Student: The target is the alkaline proteinase inhibitor/outer membrane lipoprotein Omp19 domain-containing protein from Hyphomicrobiales.

Target sequence: MVGSIMAGWAAAGSAAAQSTPPAAAEKLPEKMSGDAIKAAWFDGRPFTALSPDGTGFVMTFTPDGKSSRKPTEKKKGLTSATGFWRAIAEGYCSRWSGQNREKCFNVRPGPDKDTVVVRFGQQMMATWKR

Starting antibody Fv: VH: QVQLQQSGAELVRPGTSVKMSCKAAGYTFTLYGMGWIKQRPGHGLEWIGDINPKKGTTNYNEKFKVKATLTADTSSVTAYMQLSSLTSEDSAIYYCTRAFLNIFSYWGQGTLVTVSA VL: DIVMTQSPSSLAMSVGQKVTLSCKSSQSLLDPELLSFHVAWYQQKPGQSPKMLVYFASQRFSGVPDRFIGSGSGTDFTLTISSVQAEDLADYFCQQGVQDPVTFGAGTKLELK

A model of the two together, with the target as the first chain:
Amino acid sequence: MVGSIMAGWAAAGSAAAQSTPPAAAEKLPEKMSGDAIKAAWFDGRPFTALSPDGTGFVMTFTPDGKSSRKPTEKKKGLTSATGFWRAIAEGYCSRWSGQNREKCFNVRPGPDKDTVVVRFGQQMMATWKR
Amino acid sequence: QVQLQQSGAELVRPGTSVKMSCKAAGYTFTLYGMGWIKQRPGHGLEWIGDINPKKGTTNYNEKFKVKATLTADTSSVTAYMQLSSLTSEDSAIYYCTRAFLNIFSYWGQGTLVTVSA
Amino acid sequence: DIVMTQSPSSLAMSVGQKVTLSCKSSQSLLDPELLSFHVAWYQQKPGQSPKMLVYFASQRFSGVPDRFIGSGSGTDFTLTISSVQAEDLADYFCQQGVQDPVTFGAGTKLELK
Repeated sequence: MVGSIMAGWAAAGSAAAQSTPPAAAEKLPEKMSGDAIKAAWFDGRPFTALSPDGTGFVMTFTPDGKSSRKPTEKKKGLTSATGFWRAIAEGYCSRWSGQNREKCFNVRPGPDKDTVVVRFGQQMMATWKR
Repeated sequence: QVQLQQSGAELVRPGTSVKMSCKAAGYTFTLYGMGWIKQRPGHGLEWIGDINPKKGTTNYNEKFKVKATLTADTSSVTAYMQLSSLTSEDSAIYYCTRAFLNIFSYWGQGTLVTVSA
Repeated sequence: DIVMTQSPSSLAMSVGQKVTLSCKSSQSLLDPELLSFHVAWYQQKPGQSPKMLVYFASQRFSGVPDRFIGSGSGTDFTLTISSVQAEDLADYFCQQGVQDPVTFGAGTKLELK
């Protein structure tokens, strides 16, 4: 059922048989607007961002379009950073210092109170907790 | 604050249908899926399926696809499950649960269904 | 279907002891969209509905005491209770969310001596 389904269908298969495996996005809340994200999260109060592998940062996004992050634990290879953000219609974009390009994310209400999940395309990047 | 209030216990005869309800409160109903879980002694917890209340789209465990029908009414903030052609194997506690990507954060109190001749 | 195997089936412990509950899956629970393992743990006390303890293998649900610690990778996952309390008498279930049908372990019953 997993990633090889697409490879087999160009040659001979019935298109109807491939029409609707459930997508993970159908089991997620809908994307928040950029305005909703700003109002709830980008007010300068800190929040915790936890990646799926357990790496954590305390993050601050301020209304003037600036961001900062600091690791929650002292680990080698993890450093504080500053950056910039901007809202878009259904998400936000950010760029950390030292990066040449911004990345844009969709944000959806999370599984726990006062949480959201942050995705790059379909890739889960972090859960934010406040 | 999140609450899922399920309808009361049902005592029903084989071959009939039963429809139970799950009224949601304390969150925006259309933002999260509603899952349904069966529990019997000796059989553990079994996932029946889920519904997206906004779109009405459903996912079913193939084992229950003919047995169960999931619906939701956004105006009454209530999800429903109907079980058809009841047999003694359908005697169980049935839970509704708020679903997020197959994570079941909040659970109703359960509806006991007893199928008896 | 992914089979979730829990061990032990039951366990009797004294207050203050460390408990480690095992959950093993028939295949990797790595979710490529998460880049992590899609495993949840639930507590069910007698006469009550299940309550979530942990999601995404290691993330503690709000209101859950710090003594509940989820960990693991691949096919092997644990729920650790660092210092068991009297109120922890319950059944504990693991659950995979990687693929439909969602499946649960058979549970571990924790009893206090």

Tutor: Every structure and effect on binding here comes from computation, not from an experiment.

Student: The first step pairs L:L35T with L:S58K, numbering sequentially along the light (L:) and heavy (H:) chains and leaving target residues unprefixed. L:Leu35 in CDR-L1 packs against Gln123, while L:Ser58 in CDR-L2 has no steady contact. Does this variant bind less well than the starting design?

Tutor: No, it is predicted to bind better and becomes the parent, the design we build on. The threonine only grazes Pro52 and Gln123, and the lysine grazes Asp53. Charge attraction may help, but such faint contacts explain little, and neither mutation can take the credit alone.

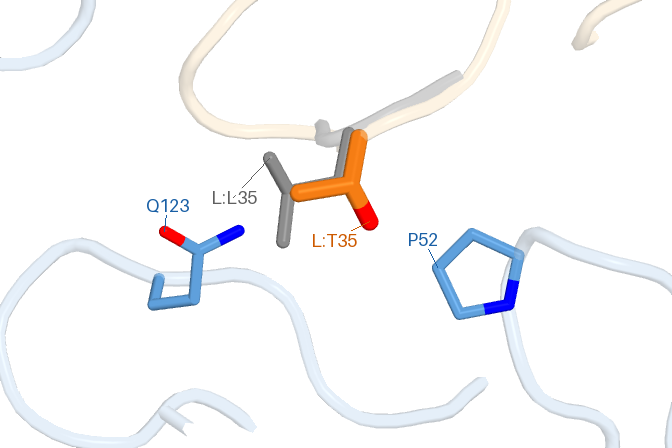
L:L35T near Pro52 and Gln123, with the old binder laid onto the new pose, the old side chain gray, the new one orange and target residues blue. Here and below, any dashes link polar atoms that lie close in one sampled model; the text follows the consensus of the predictions, so the two can differ.

Student: H:Asp50 in CDR-H2 forms a salt bridge with Lys27. How should H:D50N rank against the parent?

Tutor: Below it in predicted binding. Asparagine makes no steady contact, and H:Asn59 and H:Asn102 lose hold of Lys27 too. The negative charge probably helps settle that lysine among its partners.

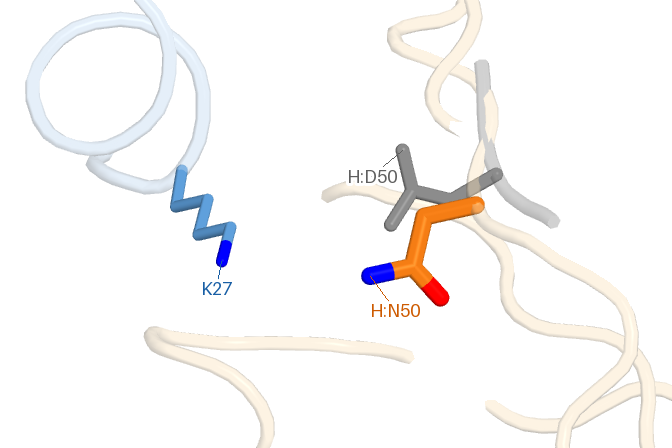
H:D50N beside the target's Lys27.

Student: H:Lys54 in CDR-H2 packs against Glu30 and forms a salt bridge with it, and H:Arg98 in CDR-H3 hydrogen-bonds to the Pro111 backbone. How would H:K54D with H:R98L change the interaction?

Tutor: It would weaken it greatly, by prediction. The aspartate puts a like charge near Glu30, and the leucine cannot replace the hydrogen bond. Either could be costly, and their shares can't be separated.

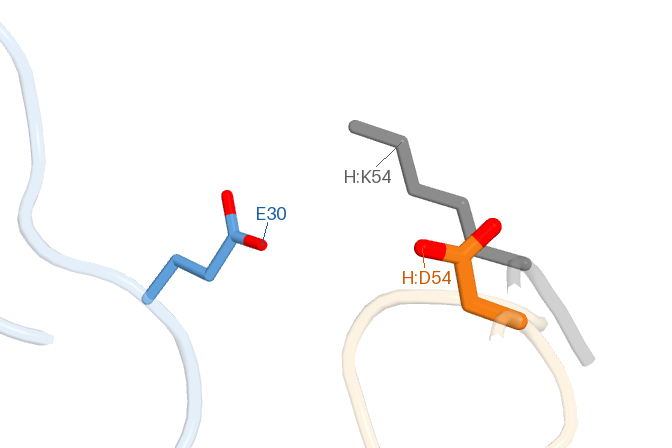
H:K54D beside the target's Glu30.

Student: Say we combine H:D50E, lengthening that partner of Lys27, with L:V98L at a CDR-L3 position that has no steady contact. Gain, loss, or no real change?

Tutor: No real change is predicted, so the parent stays. The glutamate only brushes Lys27, and the leucine finds no steady partner. Set beside the asparagine result, this suggests that nearby negative charge matters more than the exact salt bridge, though the second mutation blurs the comparison.

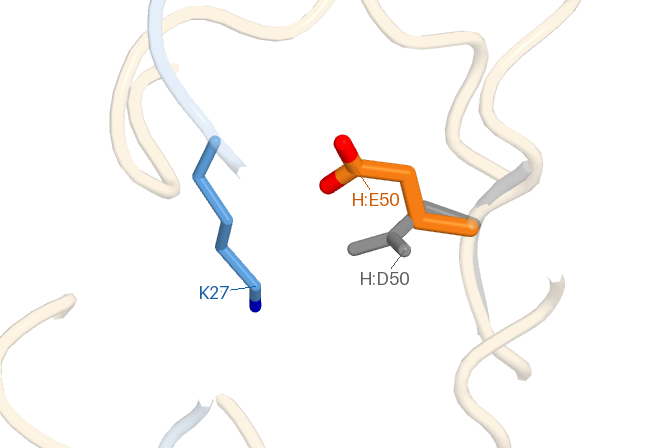
H:D50E near Lys27, with the old binder laid onto the new pose.

Student: H:Asn102 in CDR-H3 hydrogen-bonds to the same Lys27. Does H:N102D make this a better binder?

Tutor: No, a worse one in the model. The new aspartate forms a salt bridge with Lys27, but H:Asp50 loses its own and H:Asn59 loses its packing. With L:Asp100 already serving that lysine, another acid seems to compete with the existing partners.

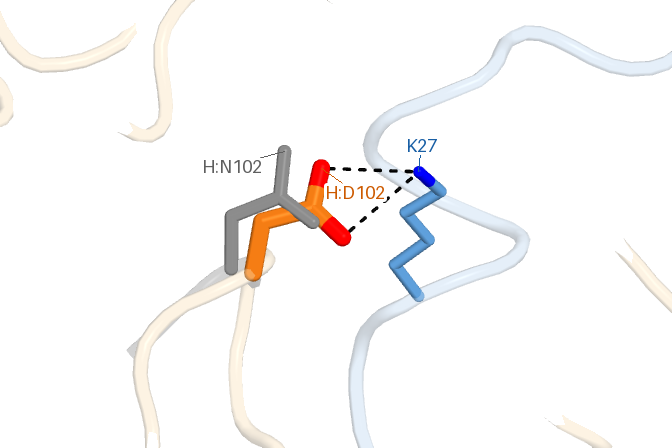
H:N102D beside the target's Lys27.

Student: H:Tyr32 in CDR-H1 rests on Pro29 and hydrogen-bonds to the Gly110 backbone, while L:Phe61 in CDR-L2 packs against Asp112. Does the variant with H:Y32K and L:F61Y bind less well than the parent?

Tutor: Yes, far less well by prediction. The complex can't be modelled with confidence, so there are no new contacts to read. Replacing a ring that lies on proline with a flexible, charged chain is the more drastic change, but blaming it is an inference.

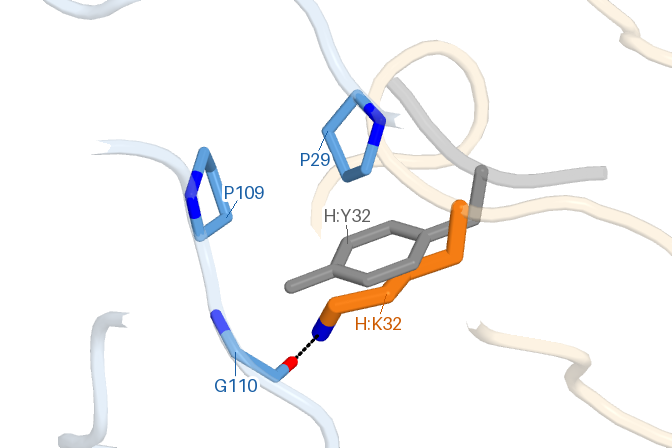
H:Y32K with the target's Pro29, Pro109 and Gly110.

Student: L:Glu33 in CDR-L1 has a salt bridge with Arg119 and uses its backbone to hydrogen-bond with Gln123 and Met124. Where should L:E33R rank?

Tutor: Above the parent in predicted binding, so it is carried forward. Arginine gives up those bonds and packs against Ala24, while L:Tyr55 gains contact with Asp112. Its long side chain may suit this spot, but the contacts don't readily explain the gain.

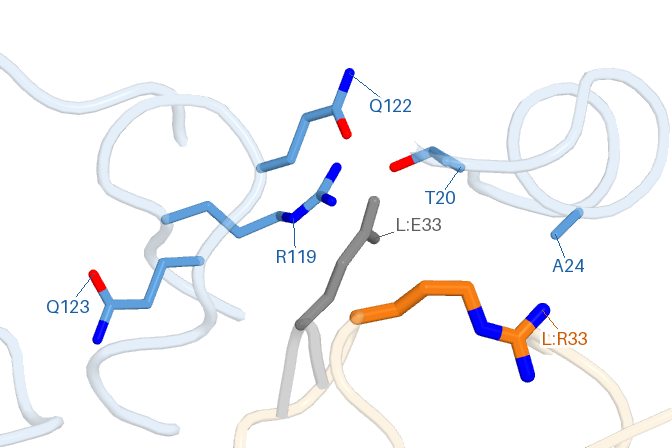
L:E33R among the target's Thr20, Ala24, Arg119, Gln122 and Gln123.

Student: In CDR-H3, H:Phe100 packs against Leu28, Pro29, Gly110, Pro111 and Val117, and H:Ser105 hydrogen-bonds to the Pro111 backbone. What would H:F100V with H:S105F do to the interaction?

Tutor: It is expected to weaken it greatly. Valine reaches only Pro29 and Pro111, the new phenylalanine leans on Pro111 without the hydrogen bond, and the pose shifts. The pair plausibly underfills a hydrophobic patch while crowding its edge.

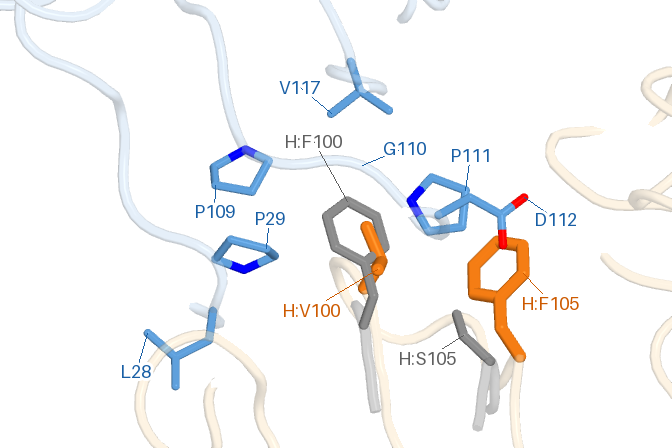
H:F100V and H:S105F with the target's Leu28, Pro29, Pro109, Gly110, Pro111, Asp112 and Val117.

Student: Say we put H:F100I on that patch, together with L:F61Y at the ring touching Asp112. Gain, loss, or no real change?

Tutor: A predicted loss. Isoleucine keeps Pro29, Gly110 and Pro111 but misses Leu28 and Val117, while the tyrosine touches Asp112 and Lys113. The pose shifts, and H:Tyr32 and H:Arg98 lose their hydrogen bonds to the target's backbone. Both smaller residues at H:100 seem unable to span the patch, although neither appears without a second mutation.

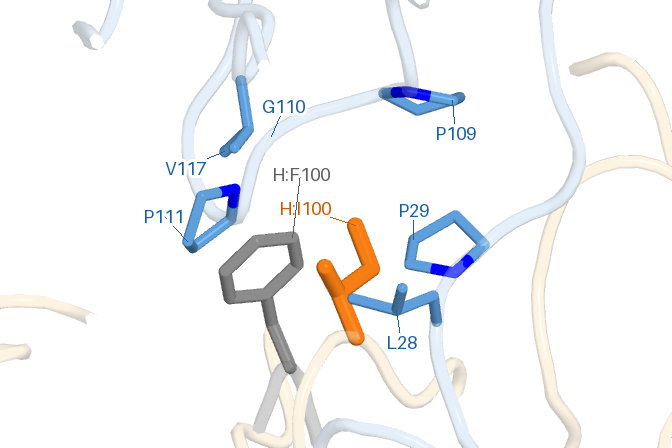
H:F100I with the target's Leu28, Pro29, Pro109, Gly110, Pro111 and Val117.

Student: L:Arg33 currently packs against Ala24. Does L:R33D improve the binder?

Tutor: No, it is predicted to be worse. Aspartate packs against Gln122 and restores the backbone-mediated bonds to Gln123 and Met124. Both acids trail arginine despite making these bonds, so charge or reach may matter more here.

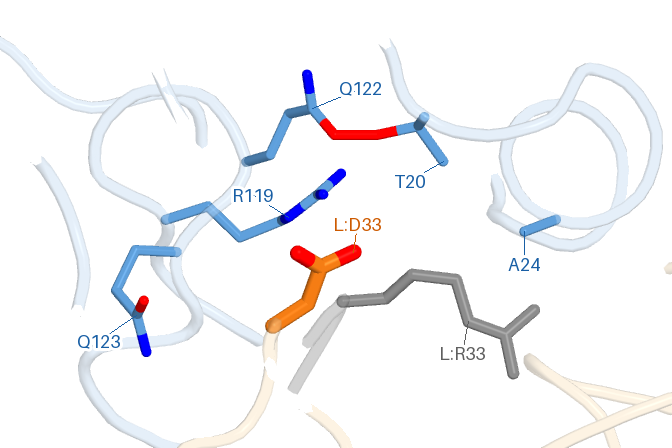
L:R33D among the target's Thr20, Ala24, Arg119, Gln122 and Gln123.

Student: L:R33G removes the side chain on Ala24, and L:T35L restores leucine where threonine skims Pro52, Gln123 and Met124. Does this double variant bind less well?

Tutor: Yes, the prediction is weaker binding. Glycine makes a backbone bond with Met124 and leucine packs against Pro52 and Gln123, but L:Tyr55 loses Asp112. Glycine may loosen the loop, though this step also undoes parts of both earlier gains, so the cause is unresolved.

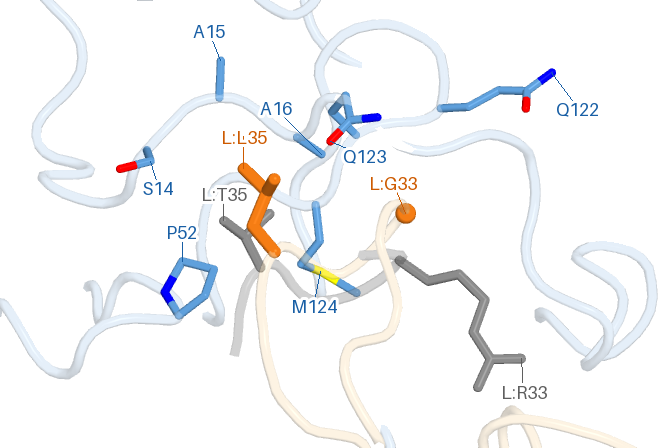
L:R33G and L:T35L with the target's Ser14, Ala15, Ala16, Pro52, Gln122, Gln123 and Met124.

Student: L:Ser36, also in CDR-L1, touches Pro52. How should L:S36Y rank against the parent?

Tutor: Above it in computed binding, making it the new parent. Tyrosine packs against Ser51, Pro52, Met124 and Ala126, and hydrogen-bonds to the Leu50 backbone and to both the backbone and side chain of Thr127. H:Phe100 also gains Pro109 and Met124, although L:Arg33 leaves Ala24. The ring probably fills space that serine left empty, with its hydroxyl anchoring it to the target's strands.

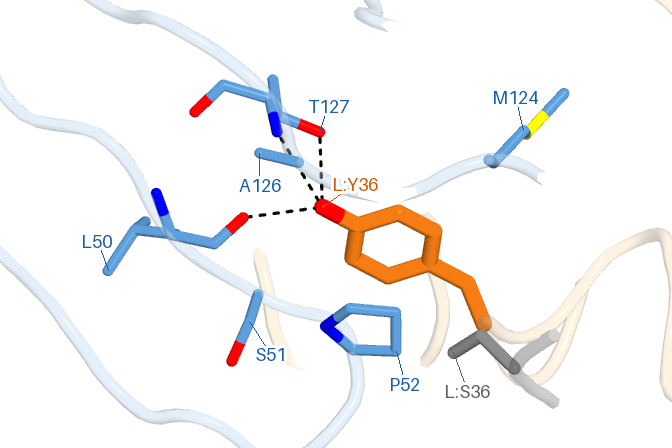
L:S36Y with the target's Leu50, Ser51, Pro52, Met124, Ala126 and Thr127.

Student: How would L:Y36I, replacing that ring and its bonds to Leu50 and Thr127, change the interaction?

Tutor: It would weaken it sharply in the model. Isoleucine touches only Pro52 and Met124, and the side-chain hydrogen bonds are gone. Hydrophobicity alone appears insufficient. Serine has a hydroxyl but is short, so the site seems to reward reach and a polar tip together.

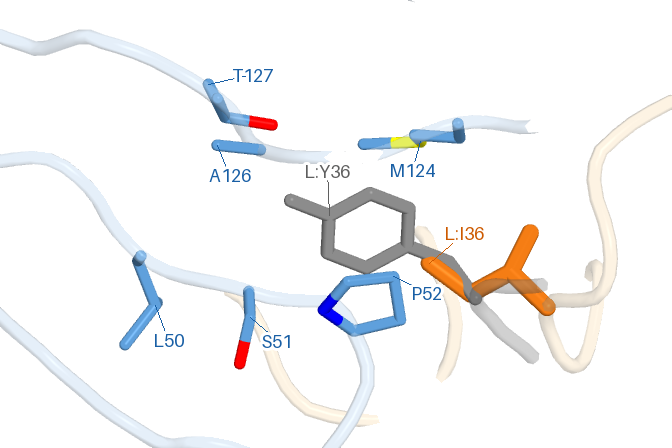
L:Y36I with the target's Leu50, Ser51, Pro52, Met124, Ala126 and Thr127.

Student: Say we introduce H:S105W alone, where serine bonds to the Pro111 backbone. Gain, loss, or no real change?

Tutor: A large predicted loss. Tryptophan packs against Pro111, but the hydrogen bond disappears and the pose shifts, taking H:Tyr32 off Pro29 and H:Phe100 off Met124. As with phenylalanine here, a bulky ring probably doesn't fit.

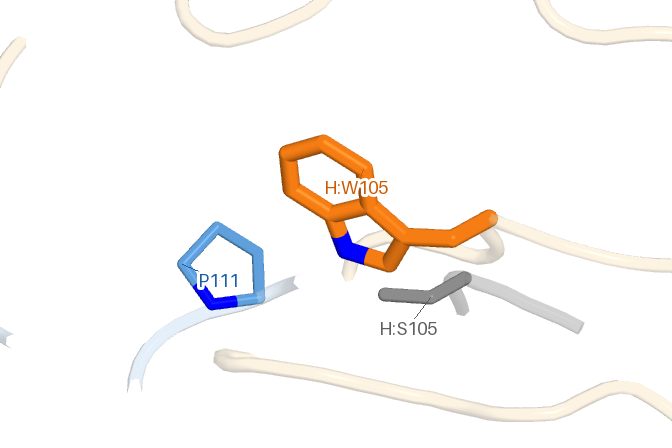
H:S105W beside the target's Pro111.

Student: Which design comes out best overall?

Tutor: The one carrying L:E33R, L:L35T, L:S36Y and L:S58K, with the heavy chain unchanged. It is predicted to bind far better than the start, with a confidently modelled interface in which L:Arg33 now hydrogen-bonds to Gln122 and the Met124 backbone.

Final sequence: VH: QVQLQQSGAELVRPGTSVKMSCKAAGYTFTLYGMGWIKQRPGHGLEWIGDINPKKGTTNYNEKFKVKATLTADTSSVTAYMQLSSLTSEDSAIYYCTRAFLNIFSYWGQGTLVTVSA VL: DIVMTQSPSSLAMSVGQKVTLSCKSSQSLLDPRLTYFHVAWYQQKPGQSPKMLVYFAKQRFSGVPDRFIGSGSGTDFTLTISSVQAEDLADYFCQQGVQDPVTFGAGTKLELK

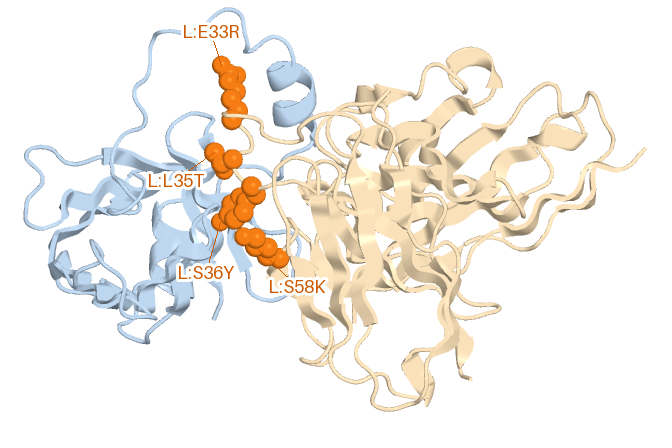
The whole final complex, with the target pale blue, the binder pale orange and the side chains that differ from the start as orange spheres.

Student: So what does this target want from a binder?

Tutor: The predictions favor aromatic rings in particular places. L:Tyr36 covers the surface around Pro52 and Met124 and bonds to Leu50 and Thr127. H:Phe100 spans the patch from Leu28 to Val117, and H:Tyr32 lies on Pro29, though the evidence for these two comes from paired mutations.

They also favor an acid at H:50 and a neutral H:Asn102 around Lys27, a small hydrogen-bonding H:Ser105 by Pro111, and arginine at L:33. H:Lys54 facing Glu30 and H:Arg98 bonding to Pro111 look worth keeping, as does the pair L:Thr35 and L:Lys58.

The changes to avoid, on these predictions, are an extra acid at H:102, an acid at L:33, bulk at H:105 and isoleucine at L:36, and probably also a like charge facing Glu30 or smaller side chains at H:100.